Student: What is the target, and where does the binder sit?

Tutor: It is a RelE/ParE family toxin from a type II toxin-antitoxin system of Flavobacteriaceae. An antibody Fv covers a mostly helical site, where hydrophobic side chains mingle with acidic ones. All structures and binding effects here are inferred by computation, not observed.

Student: These are the sequences, with heavy (HC) and light (LC) chains each numbered sequentially.

Target: MEINFTTSANISFEDEIEFILRKWNLDEVEKFMNLVDDFVNNLSKNPYLGKKSNKRAIRVFVISKQTTVIYKVFDDINRIDVLYFWNNKRNPKDLKKYII

Starting Fv: VH: EVKLHQSGAELVNPGASVKISCKAPGYNYTAYLLEWVKQRPGHGLEWIGEILSVFQVANYNEKFKDKATFTADTSSNTAYMQLSSLTSDDSAVYYCAKVPRFYWGQGTTVTVSS VL: DIELTQSPSSMYASLGERVTITCKASQDISNDLNWFQQKPGKSPKTLIYHSSKLKDGVPSRFSGSGSGQDYSLIISSLEFEDMGIYYCLQRYKYPRTFGGGTKLELK

The predicted pose of the binder on its target:
């Protein structure tokens, strides 16, 4: 399947990178980027890797202790949109806005 | 296979500067970590340093901190390394590589005339 | 800087032979070691990352093992296209450092 990063996904991805840079260092950014790359590669082969949400076709996958990825599967056009990189330290009630 | 595209070979005079480009093919996302590597006969491979494409954060090998300068243009997915004050010791093949998973560029040969 | 010592510096081997190339680090690098192949006139090609993880598209005859200071690249059955120079790279500490290389030639 084709993988597409939305504008929100790219912005939130960069926000997670900036958070890791401030809290730790560039080495930890590299590790995070390896996890994201592994996820994208696996997702193209298995679109249903993440857990279902209450919103139709929206799934979530925990990348690390710090980050959850929200994505949408478009079976009819053979495409996956990565929608958002969620920071797990945020209020979980705010996550429901993206998945319910 | 994903492959980075580097600028062409350079023949330059001692004391000059050169700027090598490295274009990543269109990825699904804009942030990447790019490394630069030097290869000379008899000296193997040397890690010059790395740059994160966003925030312009770079980490240099101390050996090259006064020689190499990294920049990145996220709008064009292109990174650059400038080598300054060139000497014959700078004659080498220079590679870029994308981290993670180490996708390599084809290399750029720099020849400093003596 | 972390020093990586590759052994042997060069070797000859026959088609179908099991080949082992070693990389010894000057300190524990916690499996943060990559293996690359470089053919004459070509850029390096990644084989193994994180000591033992095979990069997608690399033939399954390649494998990596090791821990601490001692790491190995194994080719289970040598093929003609496996000729070249093999390098290890540690990413545990800055600066990142490469081994000196192992030249693999066919008999």
């Amino acid at each position: 399947m084709e993988i597409n990063f939305t504008t929100s996904a790219n912005i939130s991805f960069e926000d997670e990178i900036e958070f890791i840079l401030r809290k730790w260092n560039l080495d930890e950014v590299e590790k995070f980027m390896n996890l994201v790359d592994d996820f994208v590669n696996n997702l193209s082969k298995n679109p249903y890797l993440g857990k279902k949400s209450n919103k139709r076709a929206i799934r979530v996958f925990v990348i690390s202790k710090q980050t959850t990825v929200i994505y949408k599967v478009f079976d009819d056009i053979n495409r996956i949109d990565v929608l958002y990189f969620w920071n797990n330290k945020r209020n979980p009630k705010d996550l429901k806005k993206y998945i319910i | 296979e994903v492959k980075l595209h580097q600028s062409g070979a350079e023949l330059v005079n001692p004391g000059a500067s050169v700027k090598i480009s490295c274009k990543a093919p269109g990825y699904n996302y804009t942030a990447y970590l790019l490394e630069w590597v030097k290869q000379r006969p008899g000296h193997g491979l040397e890690w010059i340093g790395e740059i994160l494409s966003v925030f312009q954060v770079a980490n240099y090998n101390e050996k090259f901190k006064d020689k190499a300068t990294f920049t990145a243009d996220t709008s064009s997915n292109t990174a650059y390394m400038q080598l300054s004050s060139l000497t014959s010791d700078d004659s080498a093949v220079y590679y870029c590589a994308k981290v993670p998973r180490f996708y390599w560029g084809q290399g750029t040969t720099v020849t400093v005339s003596s | 800087d972390i020093e990586l010592t590759q052994s042997p510096s060069s070797m000859y081997a026959s088609l179908g032979e099991r080949v082992t190339i070693t990389c010894k680090a000057s300190q524990d690098i916690s499996n943060d070691l990559n293996w690359f192949q470089q053919k004459p006139g070509k850029s390096p090609k990644t084989l193994i990352y994180h000591s033992s993880k095979l990069k997608d598209g690399v033939p399954s005859r390649f494998s990596g093992s090791g821990s601490g200071q001692d790491y190995s690249l194994i080719i289970s059955s040598l093929e003609f296209e496996d000729m070249g120079i093999y390098y290890c790279l540690q990413r545990y500490k800055y600066p990142r450092t490469f081994g000196g290389g192992t030249k693999l030639e066919l008999k």

What does HC p.Asn28Leu + HC p.Tyr32Leu do?

Tutor: Predicted affinity decreases sharply, so the start remains the incumbent, our running best. HC Asn28 hydrogen-bonds to the target's Ile3 backbone and rests against its Phe5, while HC Tyr32 grazes target Met33. The variant cannot be placed reliably, leaving the cause unclear.

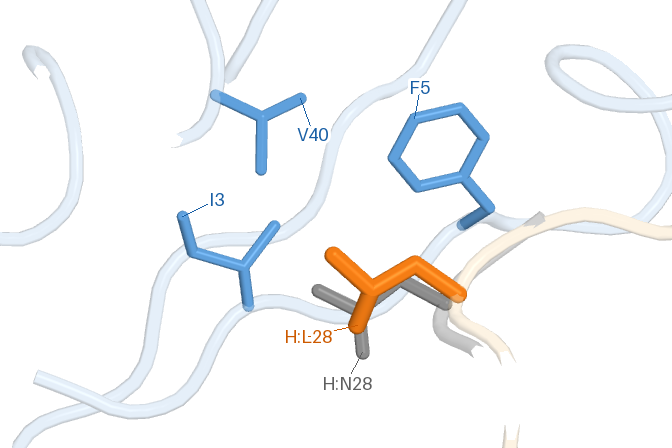
HC p.Asn28Leu, with the old side chain gray, the new one orange, and target Ile3, Phe5 and Val40 blue. These views use one predicted model apiece and draw its polar contacts as dashes; the text counts only contacts that most of the models share.

Student: And HC p.Asn28Gln + HC p.Tyr29Asp?

Tutor: That is a poorer predicted binder. HC Gln28 keeps the backbone bond but leaves target Phe5. HC Asp29 loses the tyrosine's packing against target Phe5 and Phe13 and its hydrogen bond to target Asp37. A short acid probably suits this aromatic, acidic patch badly.

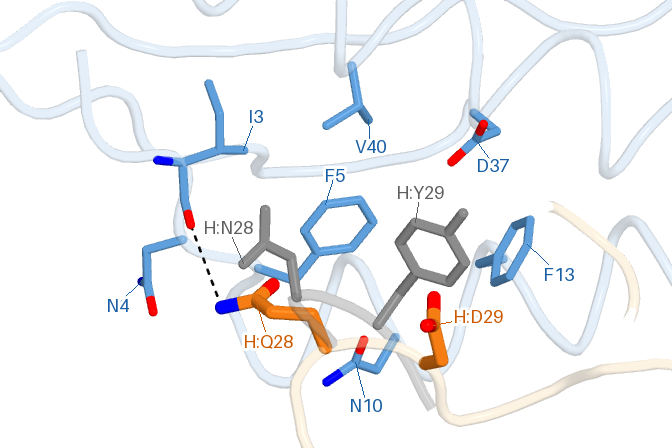
HC p.Asn28Gln + HC p.Tyr29Asp near target Ile3, Phe5, Phe13 and Asp37.

Student: What about HC p.Tyr29Ile + LC p.Asp56Leu?

Tutor: The pair is predicted to diminish binding greatly. It removes that same tyrosine and LC Asp56's salt bridge to target Lys45. No dependable arrangement emerges, and either loss could matter.

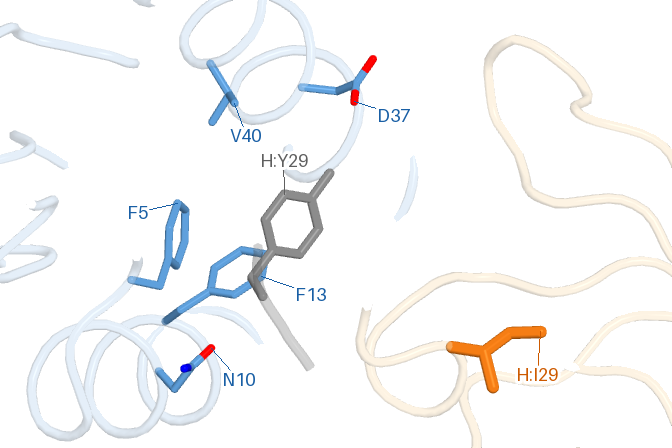
HC p.Tyr29Ile overlaid on the incumbent's pose, near target Phe5, Phe13 and Asp37.

Student: How does HC p.Val57Ala + HC p.Ala58Thr fare?

Tutor: Predicted affinity increases, and this becomes the incumbent. HC Ala57 nestles against target Leu21, which valine only brushed. HC Thr58 lightly touches target Leu26, where alanine had no lasting contact, and HC Thr30 gains packing against target Asn10. Perhaps the loop seats more closely.

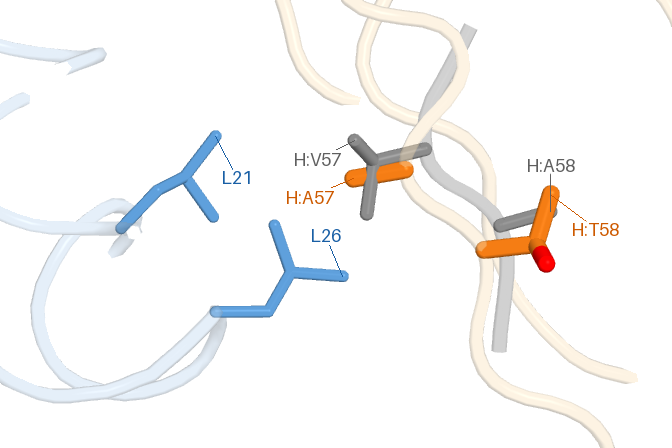
HC p.Val57Ala + HC p.Ala58Thr beside target Leu21 and Leu26.

Student: What comes of HC p.Leu52Met + HC p.Pro100Leu?

Tutor: It is a much poorer predicted binder, with no trustworthy placement. HC Leu52 ordinarily meets target Ile17, Leu26, Val29 and Met33, and HC Pro100 meets target Met33, Asn34 and Asp37. More flexible replacements may disturb that fit.

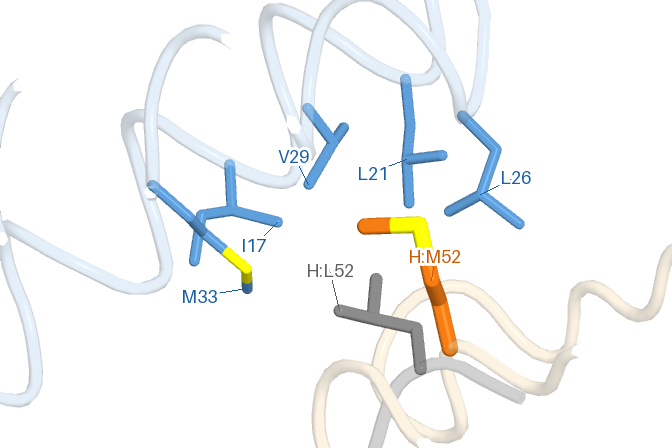
HC p.Leu52Met overlaid on the incumbent's pose, near target Leu26, Val29 and Met33.

Student: And HC p.Ala57Phe + LC p.Arg91Glu?

Tutor: Predicted affinity decreases steeply, and the geometry is uncertain. Phenylalanine may crowd target Leu21, where alanine fits, while glutamate would turn LC Arg91's salt bridge with target Glu30 into likely repulsion.

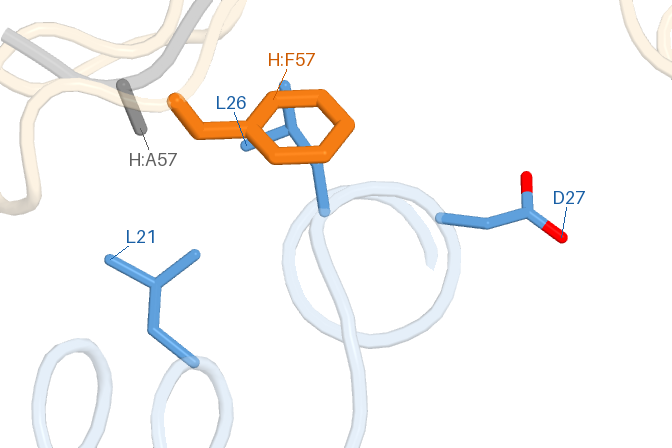
HC p.Ala57Phe overlaid on the incumbent's pose, near target Leu21, Leu26 and Asp27.

Student: What about the round with HC p.Phe55Trp + LC p.Arg91Gln?

Tutor: It is predicted to diminish binding. Like phenylalanine, HC Trp55 covers target Glu14, Ile17, Glu18 and Leu21. LC Gln91 trades the salt bridge to target Glu30 for a hydrogen bond. Lost charge is a plausible cause, though the larger ring may contribute.

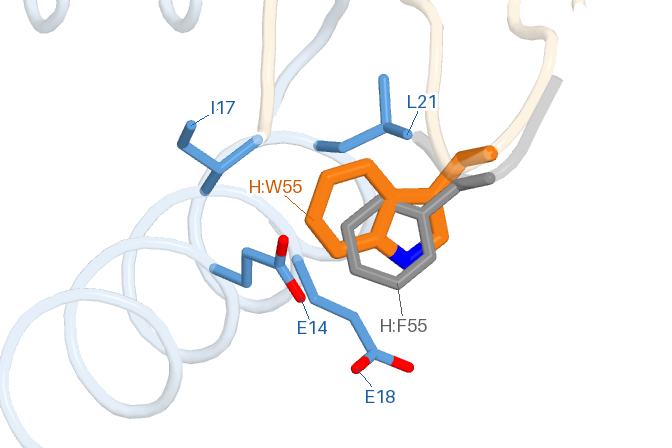
HC p.Phe55Trp beside target Glu14, Ile17, Glu18 and Leu21.

Student: What does HC p.Asn28Ile + HC p.Val99Ile do?

Tutor: It is predicted to boost binding, and both mutations carry forward. HC Asn28 by now touches only target Phe5; isoleucine also reaches target Ile3 and Val40. HC Ile99 lies against target Glu30 as valine did. The added hydrophobic packing may explain the gain, but neither mutation is tested alone.

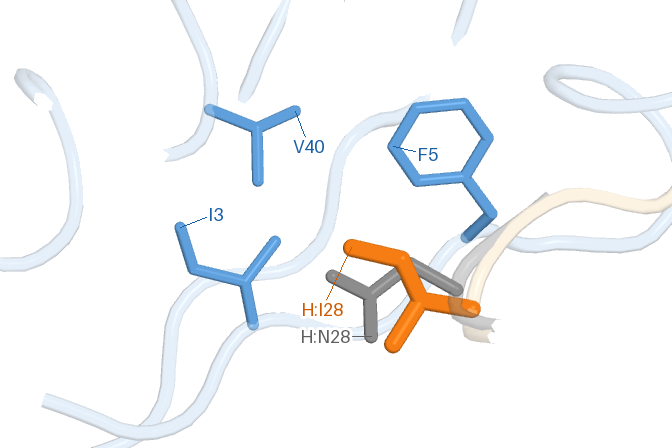
HC p.Asn28Ile beside target Ile3, Phe5 and Val40.

Student: And HC p.Leu52Met + HC p.Phe55Gly?

Tutor: This is a far poorer predicted binder, without a credible pose. Glycine removes the ring spanning the target helix from Glu14 to Leu21, probably leaving a gap. Methionine may also upset HC Leu52's neighbouring hydrophobic contacts.

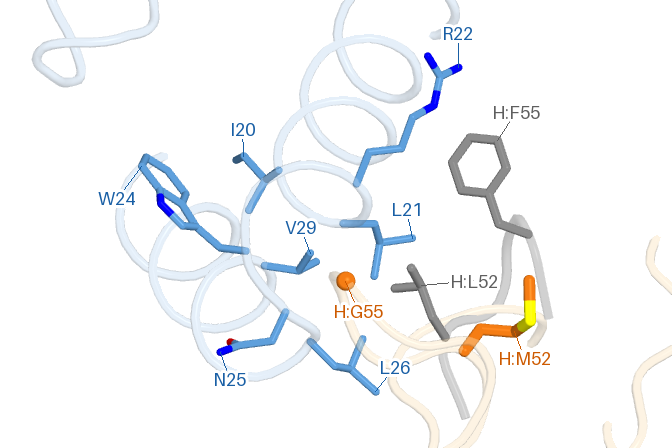
HC p.Leu52Met + HC p.Phe55Gly overlaid on the incumbent's pose, near target Leu21, Leu26 and Val29.

Student: How about HC p.Leu34Met + LC p.Lys53Arg?

Tutor: That is a better predicted binder and the new incumbent. LC Arg53 forms a salt bridge with target Asp38, whereas lysine had no stable partner, perhaps because arginine reaches farther. HC Arg101 gains a hydrogen bond to target Asn41. HC residue 34 makes no consistent contact either way, so any contribution is presumably indirect.

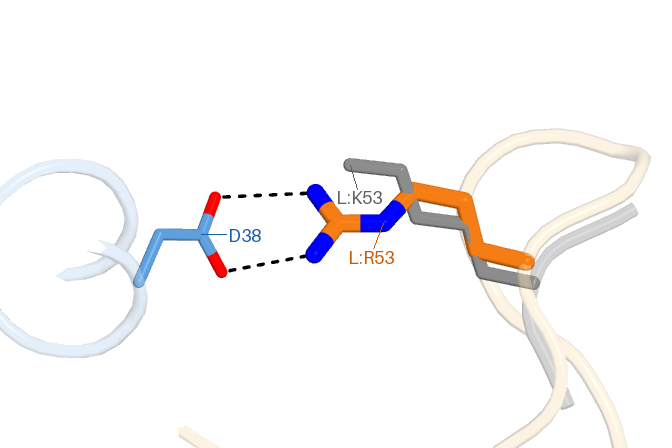
LC p.Lys53Arg beside target Asp38.

Student: What happens with HC p.Leu52Ile + LC p.Arg91Tyr?

Tutor: Predicted affinity decreases greatly, and the new contacts are unresolved. Tyrosine cannot keep the salt bridge to target Glu30, and isoleucine's branching may fit less well among target Leu21, Leu26, Val29 and Met33.

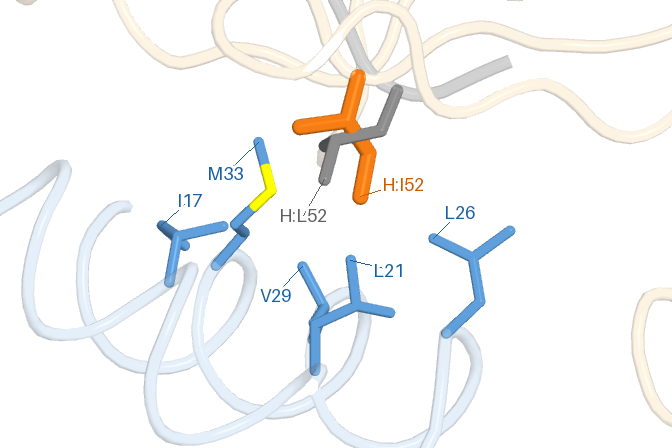
HC p.Leu52Ile near target Leu21, Leu26, Val29 and Met33.

Student: And HC p.Ile28Leu + HC p.Phe55Leu?

Tutor: Predicted affinity is essentially unchanged, so the incumbent stays. HC Leu28 keeps target Ile3 and exchanges target Val40 for Phe5. HC Leu55 retains target Glu18 and Leu21 but releases Glu14 and Ile17. HC Tyr27 takes over HC Tyr29's hydrogen bond to target Asp37. Leucine seems tolerable at both positions, so it may not explain the first round.

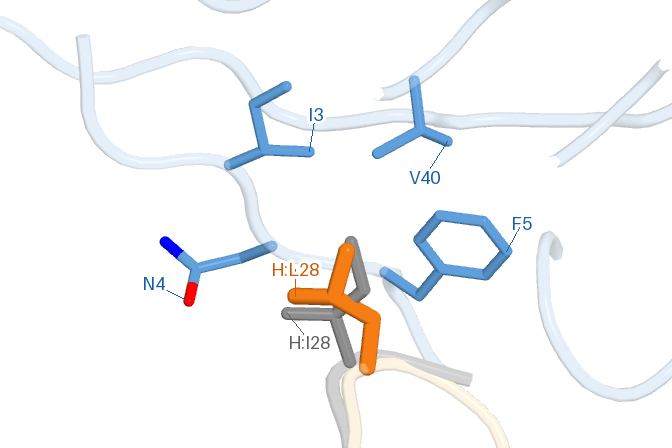
HC p.Ile28Leu beside target Ile3, Phe5 and Val40.

Student: What of HC p.Pro100His + LC p.Arg91Lys?

Tutor: They are predicted to diminish binding severely, leaving no convincing complex. Histidine may not fit where proline meets target Met33 and Asp37. Lysine preserves the charge, but perhaps not arginine's geometry toward target Glu30.

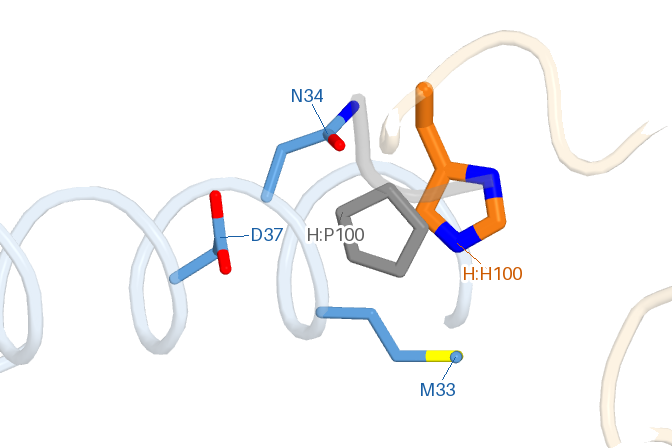
HC p.Pro100His overlaid on the incumbent's pose, near target Met33, Asn34 and Asp37.

Student: How does HC p.Tyr29Asp + LC p.Arg91Pro fare?

Tutor: It is a much poorer predicted binder. HC Asp29 again loses the tyrosine's contacts, and LC Pro91 merely skims target Glu30, without a salt bridge. HC Ile28 also leaves target Ile3 and Val40, suggesting that the disruption spreads.

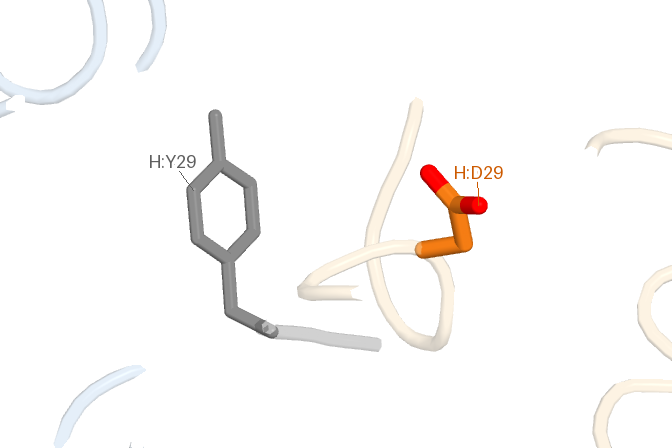
HC p.Tyr29Asp, with the incumbent overlaid on the variant's pose.

Student: And HC p.Tyr29Asp + HC p.Leu52Tyr?

Tutor: Predicted affinity decreases sharply, and the antibody sits differently. HC Asp29 leaves the aromatic patch and lies near target Glu14, a like charge. HC Tyr52 meets target Phe5 instead of leucine's hydrophobic cluster, possibly because the ring cannot fit there.

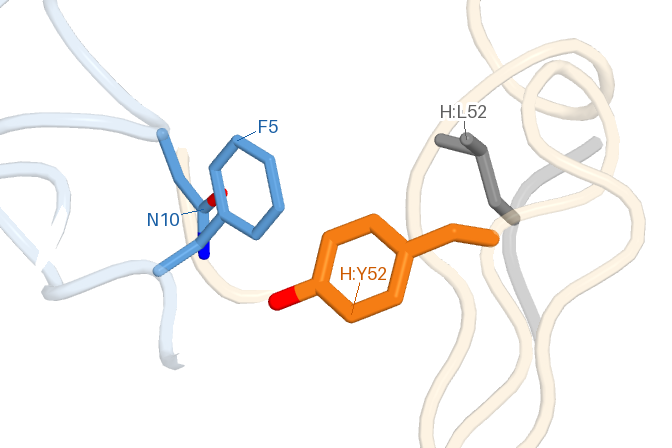
HC p.Leu52Tyr near target Phe5 and Asn10, with the incumbent overlaid on the variant's pose.

Student: What about HC p.Thr58Asp + HC p.Arg101Ile?

Tutor: The pair is predicted to diminish binding greatly, and its placement is doubtful. Isoleucine cannot reproduce HC Arg101's salt bridge to target Asp37 or hydrogen bond to target Asn41. Aspartate, replacing a threonine that brushes target Leu26, adds probably unwelcome negative charge.

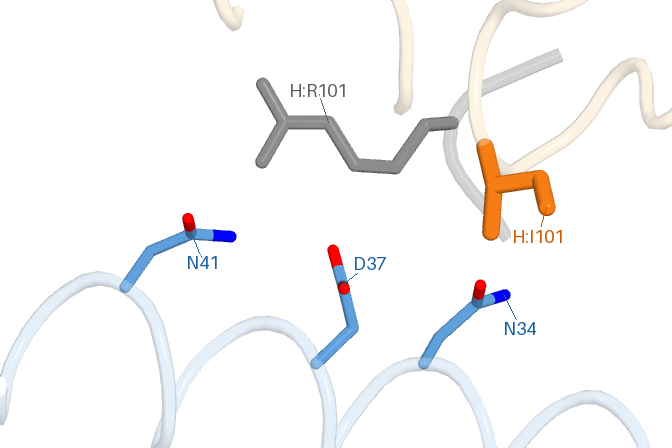
HC p.Arg101Ile overlaid on the incumbent's pose, near target Asn34, Asp37 and Asn41.

Student: Which design is best overall?

Tutor: The incumbent from round ten, a far better predicted binder than the start, with a confidently modelled interface. It carries HC p.Asn28Ile + HC p.Leu34Met + HC p.Val57Ala + HC p.Ala58Thr + HC p.Val99Ile + LC p.Lys53Arg.

Final Fv: VH: EVKLHQSGAELVNPGASVKISCKAPGYIYTAYLMEWVKQRPGHGLEWIGEILSVFQATNYNEKFKDKATFTADTSSNTAYMQLSSLTSDDSAVYYCAKIPRFYWGQGTTVTVSS VL: DIELTQSPSSMYASLGERVTITCKASQDISNDLNWFQQKPGKSPKTLIYHSSRLKDGVPSRFSGSGSGQDYSLIISSLEFEDMGIYYCLQRYKYPRTFGGGTKLELK

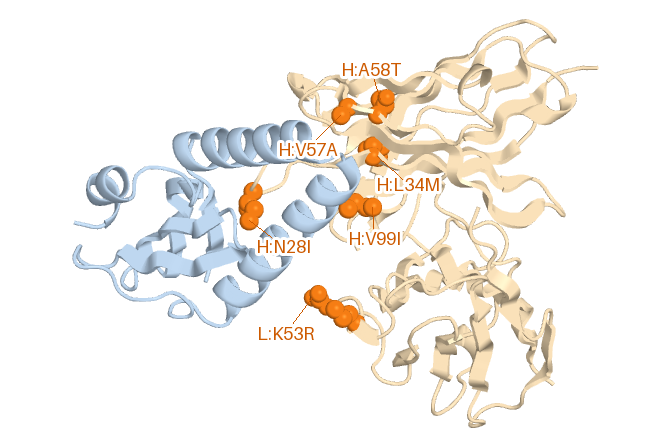
The final complex, with the target pale blue, the binder pale orange, and side chains differing from the start as orange spheres.

Student: So what does this target want?

Tutor: The predictions favor fitted hydrophobic packing flanked by positive charge, although paired mutations leave individual contributions uncertain. They favor isoleucine or leucine at HC 28 against target Ile3, and HC Tyr29 against target Phe5 and Phe13. Around target Leu21, Leu26 and Met33, they favor HC Leu52, phenylalanine or leucine at HC 55, a small HC Ala57, and HC Pro100.

Arginines suit the acids: LC Arg91 for target Glu30, the unvaried LC Arg96 for target Asp27 and Glu30, HC Arg101 for target Asp37, and LC Arg53 for target Asp38. The predictions argue against adding acidic side chains, giving up salt bridges, reshaping HC 52 or 100, or stripping the bulk from HC 29 or 55.